A binder at this site on the archaeal arabinose 5-phosphate isomerase KdsD faced a chemically mixed surface. Carboxylates and basic side chains lay among hydrophobic patches and exposed backbone, so any polar group covered by the binder risked losing water without gaining a partner. All structures and binding changes described here were computed, not observed in experiments.

Target sequence: MKVTDIMTKGVYTVEEGTSLAEVLKIMARHQISGLGVVDEFGDIQGVVSDSDIIDAFTTGKDLKNLSVKDIMMPFSIVTYPDEEISEAIRKMAENMIHRIFVVKEKKAEPRTLSKDIVLYPVGIISSSDIVRAVGEGIIE

Starting nanobody: QVQLVESGGALVQPGGSLRLSCAASGFNVRWYLMRWYRQAPGKEREWVAGMRSGGSYTSYEDSVKGRFTISRDDARNTVYLQMNSLKPEDTAVYYCNVKIGPKYWGQGTQVTVSS

Residues were numbered sequentially along each chain, not by an antibody scheme. Each mutant was made from and compared with the reference, the best design so far, initially the starting nanobody.

## Mutant 1

The first edit was Gly101 to Glu in CDR3, where the glycine backbone hydrogen-bonded to target Ser76. The mutant was predicted to bind worse. Glutamate rested against target Gln45, but the hydrogen bond disappeared, suggesting that a side chain disturbed the loop's close approach.

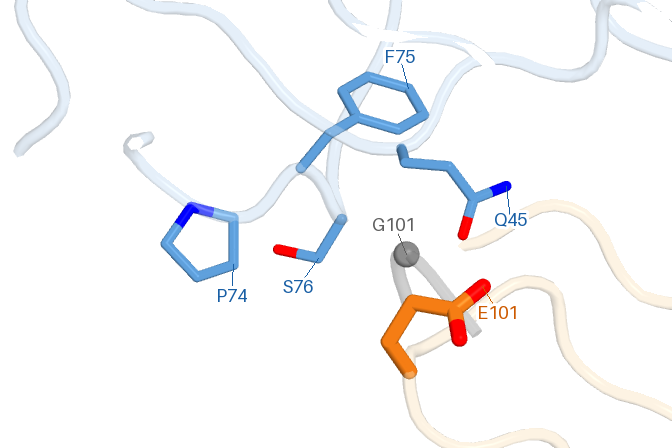
Gly101 to Glu near target Gln45 and Ser76, with the old side chain gray, the new one orange and target residues blue. Here and below, any dashes link polar atoms that lie close in one sampled model; the description keeps to bonds found in a majority of the models.

## Mutant 2

Gly54 to Arg in CDR2 accompanied Lys99 to Phe in CDR3. The glycine grazed target Glu87 and Lys91; the lysine paired with target Asp43, hydrogen-bonded to the Ile44 backbone and Ser76, and touched Leu119. Predicted affinity was far lower. No reliable pose emerged. Phenylalanine could not replace lysine's polar side-chain bonds, though the added arginine may also have interfered.

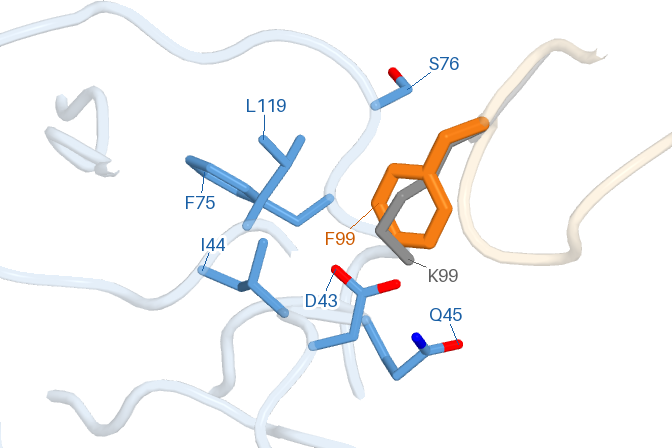
Lys99 to Phe near target Asp43, Ile44 and Leu119.

## Mutant 3

Lys99 to Gln was combined with Trp31 to Arg in CDR1, where tryptophan lay against target Ile77, Lys91, Glu94 and Asn95. This mutant came out ahead in the prediction and became the reference. Arg31 hydrogen-bonded to target Asn95, while Gln99 bonded to target Asp43 and the Ile44 backbone and still touched Leu119. Binder Arg30 gained a salt bridge to target Glu94. A neutral hydrogen-bond donor apparently sufficed at 99, but neither edit could be credited alone.

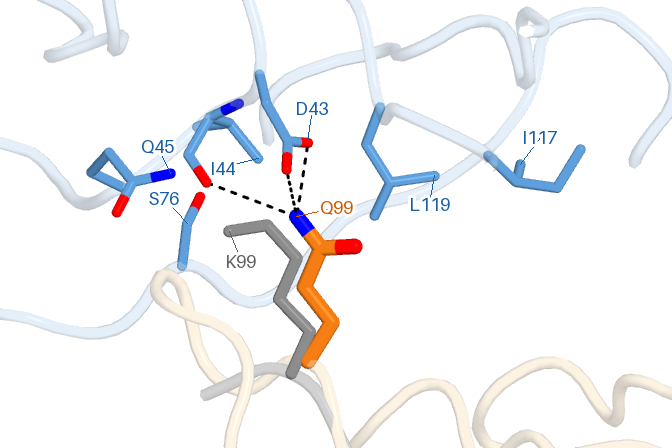
Lys99 to Gln near target Asp43, Ile44 and Leu119.

## Mutant 4

The edits were Arg30 to Met, Tyr32 to His and Gly55 to Met. Arg30 paired with target Glu94 near the like-charged Arg90, Tyr32 leaned on target Ile77, and the Gly55 backbone bonded to target Glu87. The result was inferior by the score. Met30 made no lasting contact, His32 shifted to target Ser76, and Met55 kept the backbone bond. Losing the salt bridge and the Ile77 packing may have outweighed the new contacts.

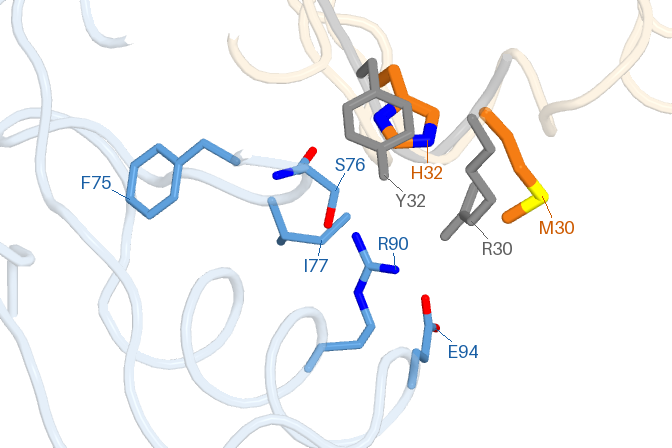
Tyr32 to His and Arg30 to Met near target Ser76, Ile77, Arg90 and Glu94.

## Mutant 5

Arg52 to Val in CDR2 came with Pro102 to Leu in CDR3. The arginine lay on target Tyr80 and formed a salt bridge with Asp82; the proline touched target Gln45. Binding was predicted to be much worse, and the complex could not be placed with confidence. Valine lacked the reach and charge to engage Asp82, although the proline's removal could have contributed.

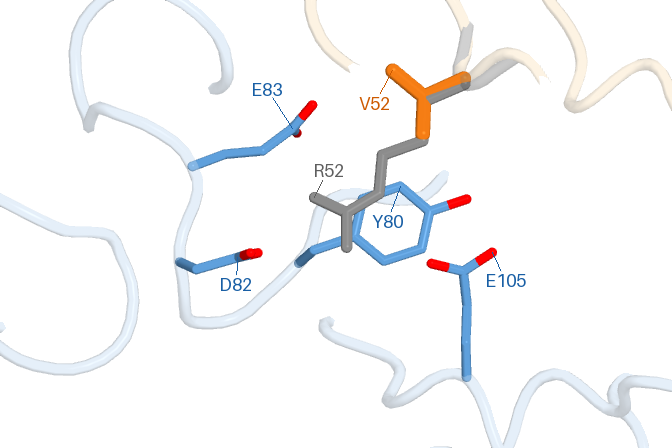
Arg52 to Val, overlaid on the earlier pose, near target Tyr80, Asp82 and Glu105.

## Mutant 6

Leu33 to Pro altered a CDR1 residue that packed against target Leu119. Predicted affinity was higher, and this mutant became the reference. Proline only brushed target Tyr80 and Leu119, so contacts did not explain the gain; it may have stiffened the loop in a useful shape.

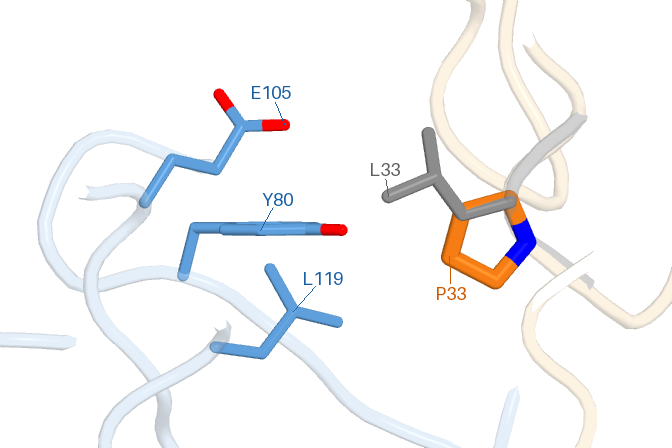
Leu33 to Pro near target Tyr80, Glu105 and Leu119.

## Mutant 7

Asn28 to Lys in CDR1 was paired with Ile100 to Leu in CDR3. Asn28 had no persistent contact, whereas Ile100 touched target Phe75 and bonded backbone to backbone with Ser76. The prediction was about level, and the reference stayed. Lys28 remained unengaged. Leu100 lost the Phe75 contact but kept the backbone bond, which probably mattered more, and binder Pro102 picked up target Pro74.

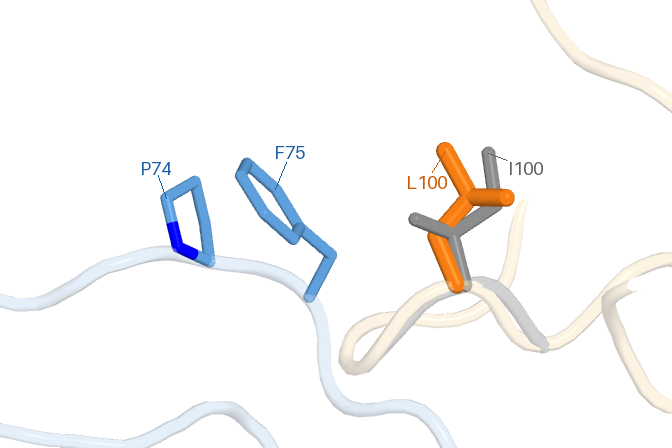
Ile100 to Leu near target Pro74 and Phe75.

## Mutant 8

Asn28 to Lys and Ile100 to Leu were repeated with Ser53 to Asn in CDR2, where serine hydrogen-bonded to target Lys91. The mutant was superior by the score, and all three edits were carried forward. The Asn53 side chain bonded to target Tyr80 and the Val78 backbone, while its own backbone held Lys91. Since the other two edits had been neutral together, the gain pointed to asparagine, whose amide can both donate and accept hydrogen bonds.

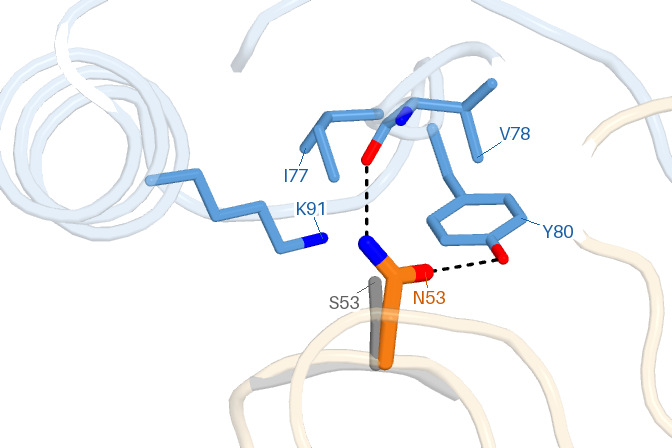
Ser53 to Asn near target Val78, Tyr80 and Lys91.

## Mutant 9

Arg52 to Ile and Tyr57 to Thr both altered CDR2. Arg52 now formed salt bridges with target Asp82 and Glu105 beside Tyr80, while Tyr57 scarcely reached Glu105. The mutant came out far behind in the prediction, with no dependable pose. Given how little Tyr57 touched, the missing positive charge was the likelier cause.

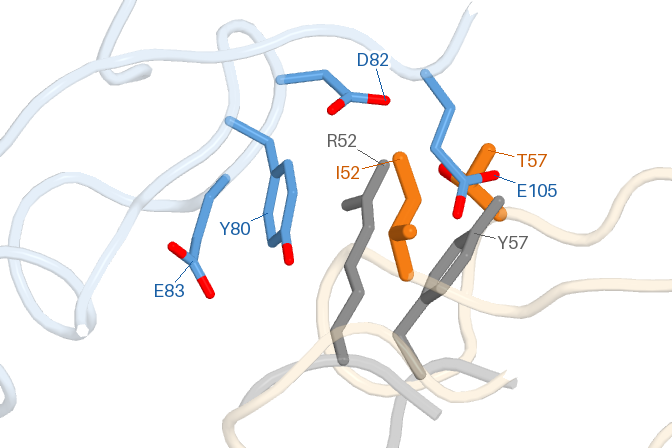
Arg52 to Ile and Tyr57 to Thr near target Tyr80, Asp82 and Glu105.

## Mutant 10

Arg52 to Tyr changed the same salt-bridging residue on its own. Predicted affinity was much lower, and the binding mode was uncertain. Even a large side chain with a hydroxyl did not substitute, suggesting that target Asp82 and Glu105 called for a cation.

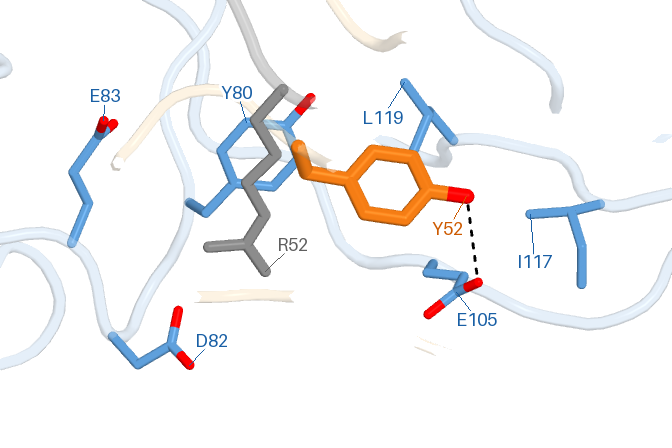
Arg52 to Tyr near target Tyr80, Asp82, Glu83 and Glu105.

## Mutant 11

Gln99 to Glu replaced the amide that bonded to target Asp43 and the Ile44 backbone. This mutant was predicted to bind far worse, and no trustworthy pose was found. Glutamate has nearly glutamine's shape, so the likely faults were the lost donor and repulsion from Asp43.

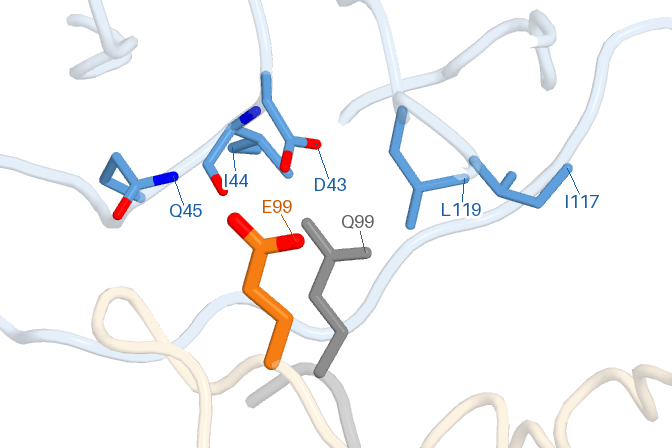
Gln99 to Glu, overlaid on the earlier pose, near target Asp43, Ile44 and Leu119.

## Mutant 12

Pro33 to Leu, Asn53 to Ser and Gln99 to Lys restored three starting residues. Pro33 skimmed target Tyr80 and Leu119, Asn53 bonded to target Val78, Tyr80 and Lys91, and Gln99 to target Asp43 and Ile44. The mutant was far inferior by the score. Leu33 regained target Leu119 and Lys99 its salt bridge to Asp43, but Ser53 held only Lys91, and framework Tyr37 and Trp47 lost some packing. The drop was consistent with the earlier gains at 33 and 53, though each edit's share was unknown.

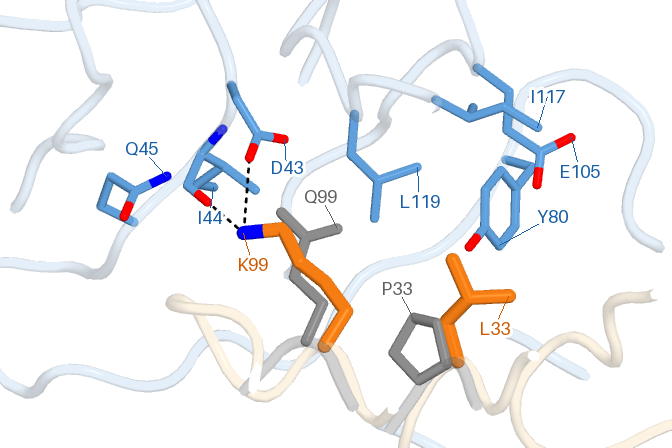
Gln99 to Lys and Pro33 to Leu near target Asp43, Ile44, Tyr80 and Leu119.

## Mutant 13

Gly101 to Glu was tried on the current reference, where glycine lightly touched target Ile44 to Gly46 and Pro74 to Ser76. Predicted affinity was far lower. Glutamate met target Pro74 and approached the like-charged Glu16, while binder Gln99, Leu100 and Lys103 lost their bonds to the target backbone. Bulk and repulsion probably displaced CDR3.

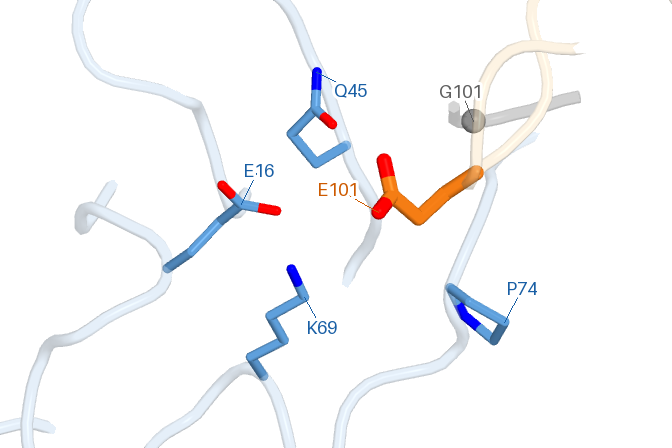
Gly101 to Glu, with the old binder overlaid on the new pose, near target Glu16, Gln45 and Pro74.

## Mutant 14

Asn53 to Thr changed the residue linking target Val78, Tyr80 and Lys91. The mutant fell far behind in the prediction. Threonine bonded only to Lys91, and binder Arg52 no longer packed against target Glu105. Like serine, it seemed too short to reach the other partners.

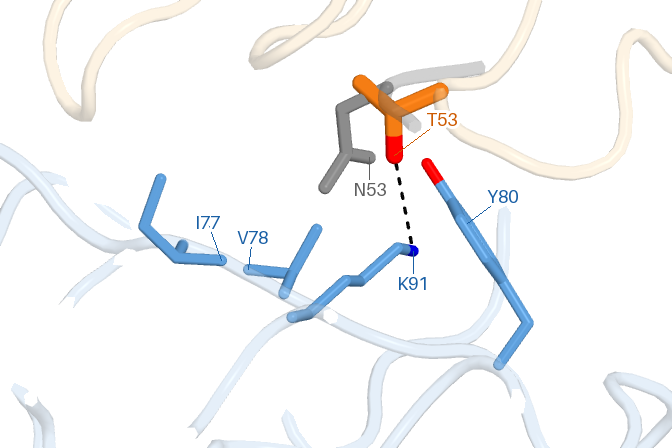
Asn53 to Thr near target Val78, Tyr80 and Lys91.

## Mutant 15

Arg31 to Tyr was combined with Leu100 to Ile. Arg31 hydrogen-bonded to target Asn95, and the Leu100 backbone to target Ser76. Predicted affinity was essentially unchanged, so the reference was retained. Tyr31 lay against Asn95, and Ile100 recovered target Phe75 while keeping the backbone bond. Both positions appeared tolerant, unless opposing effects cancelled.

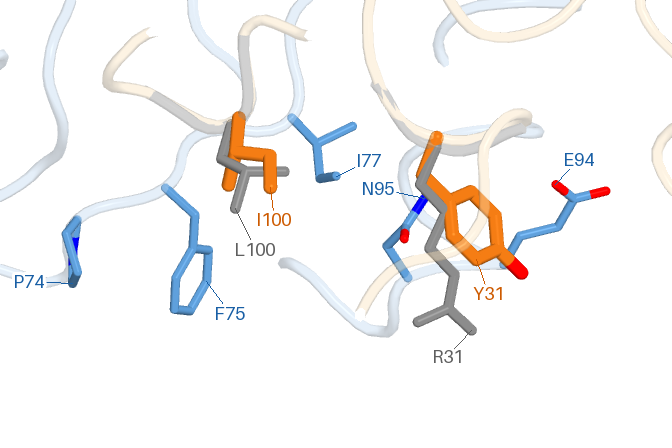
Leu100 to Ile and Arg31 to Tyr near target Phe75, Glu94 and Asn95.

## Mutant 16

Gly101 to His placed a ring where glycine had skirted target Gln45 and Pro74. The mutant was predicted to bind worse. Histidine hydrogen-bonded to Gln45 and touched Pro74, but binder Gln99 and Leu100 lost their bonds to the target backbone. Crowding, even without negative charge, therefore seemed enough to unsettle CDR3.

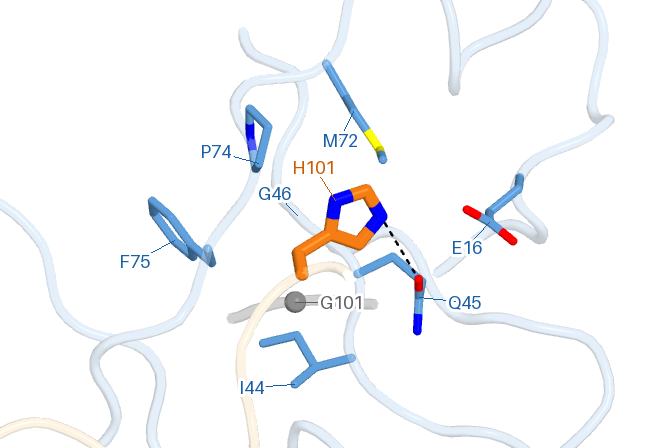
Gly101 to His near target Ile44, Gln45 and Pro74.

## Mutant 17

The edits were Arg35 to Tyr, Arg52 to Ser and Gly55 to His. Arg35 rested on target Ile117, Arg52 paired with target Asp82 and Glu105, and the Gly55 backbone bonded to target Glu87. The mutant was far inferior by the score and had no credible pose. Losing Arg52 could have sufficed, leaving the other edits' effects unresolved.

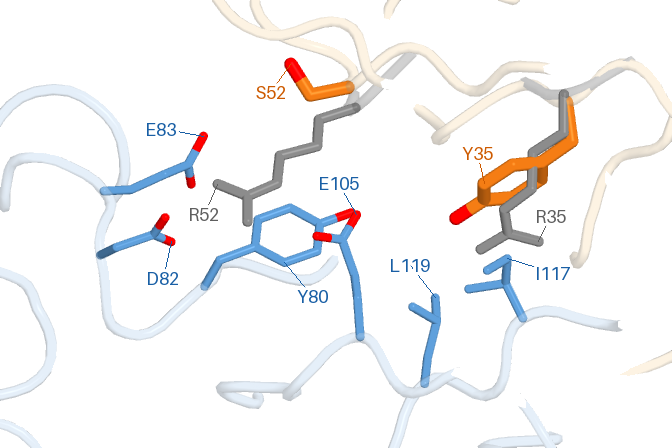
Arg52 to Ser and Arg35 to Tyr, overlaid on the earlier pose, near target Asp82, Glu105 and Ile117.

## The resulting design

Mutant 8 was the best overall and was predicted to bind far better than the start, with a confidently modelled interface. It carried Asn28 to Lys, Trp31 to Arg, Leu33 to Pro, Ser53 to Asn, Lys99 to Gln and Ile100 to Leu.

Final sequence: QVQLVESGGALVQPGGSLRLSCAASGFKVRRYPMRWYRQAPGKEREWVAGMRNGGSYTSYEDSVKGRFTISRDDARNTVYLQMNSLKPEDTAVYYCNVQLGPKYWGQGTQVTVSS

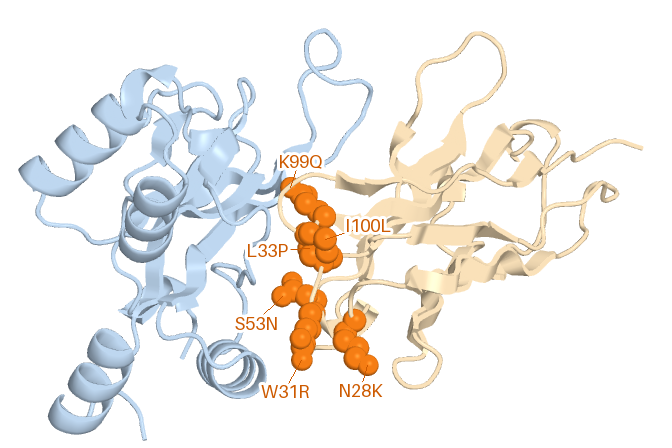
The final complex, with the target pale blue, the binder pale orange and side chains that differ from the start as orange spheres.

The predictions favored arginine at binder position 52, facing target Asp82 and Glu105, and asparagine at 53, linking target Val78, Tyr80 and Lys91. Position 99 suited a hydrogen-bond donor such as glutamine for target Asp43 and Ile44. Glycine at 101 appeared to leave room for the backbone of 100 to pair with target Ser76, and proline outperformed leucine at 33. Binder positions 28, 31 and 100 seemed more permissive.

Further modelled contacts, never tested singly, joined binder Arg30 to target Glu94, binder Lys103 to target Asp43 and Asp116, and framework Tyr37 and Trp47 to target Lys115 through Ile117. The predictions argued against uncharged residues at binder position 52, short hydroxyl side chains at 53, negative charge at 99 and added bulk at 101.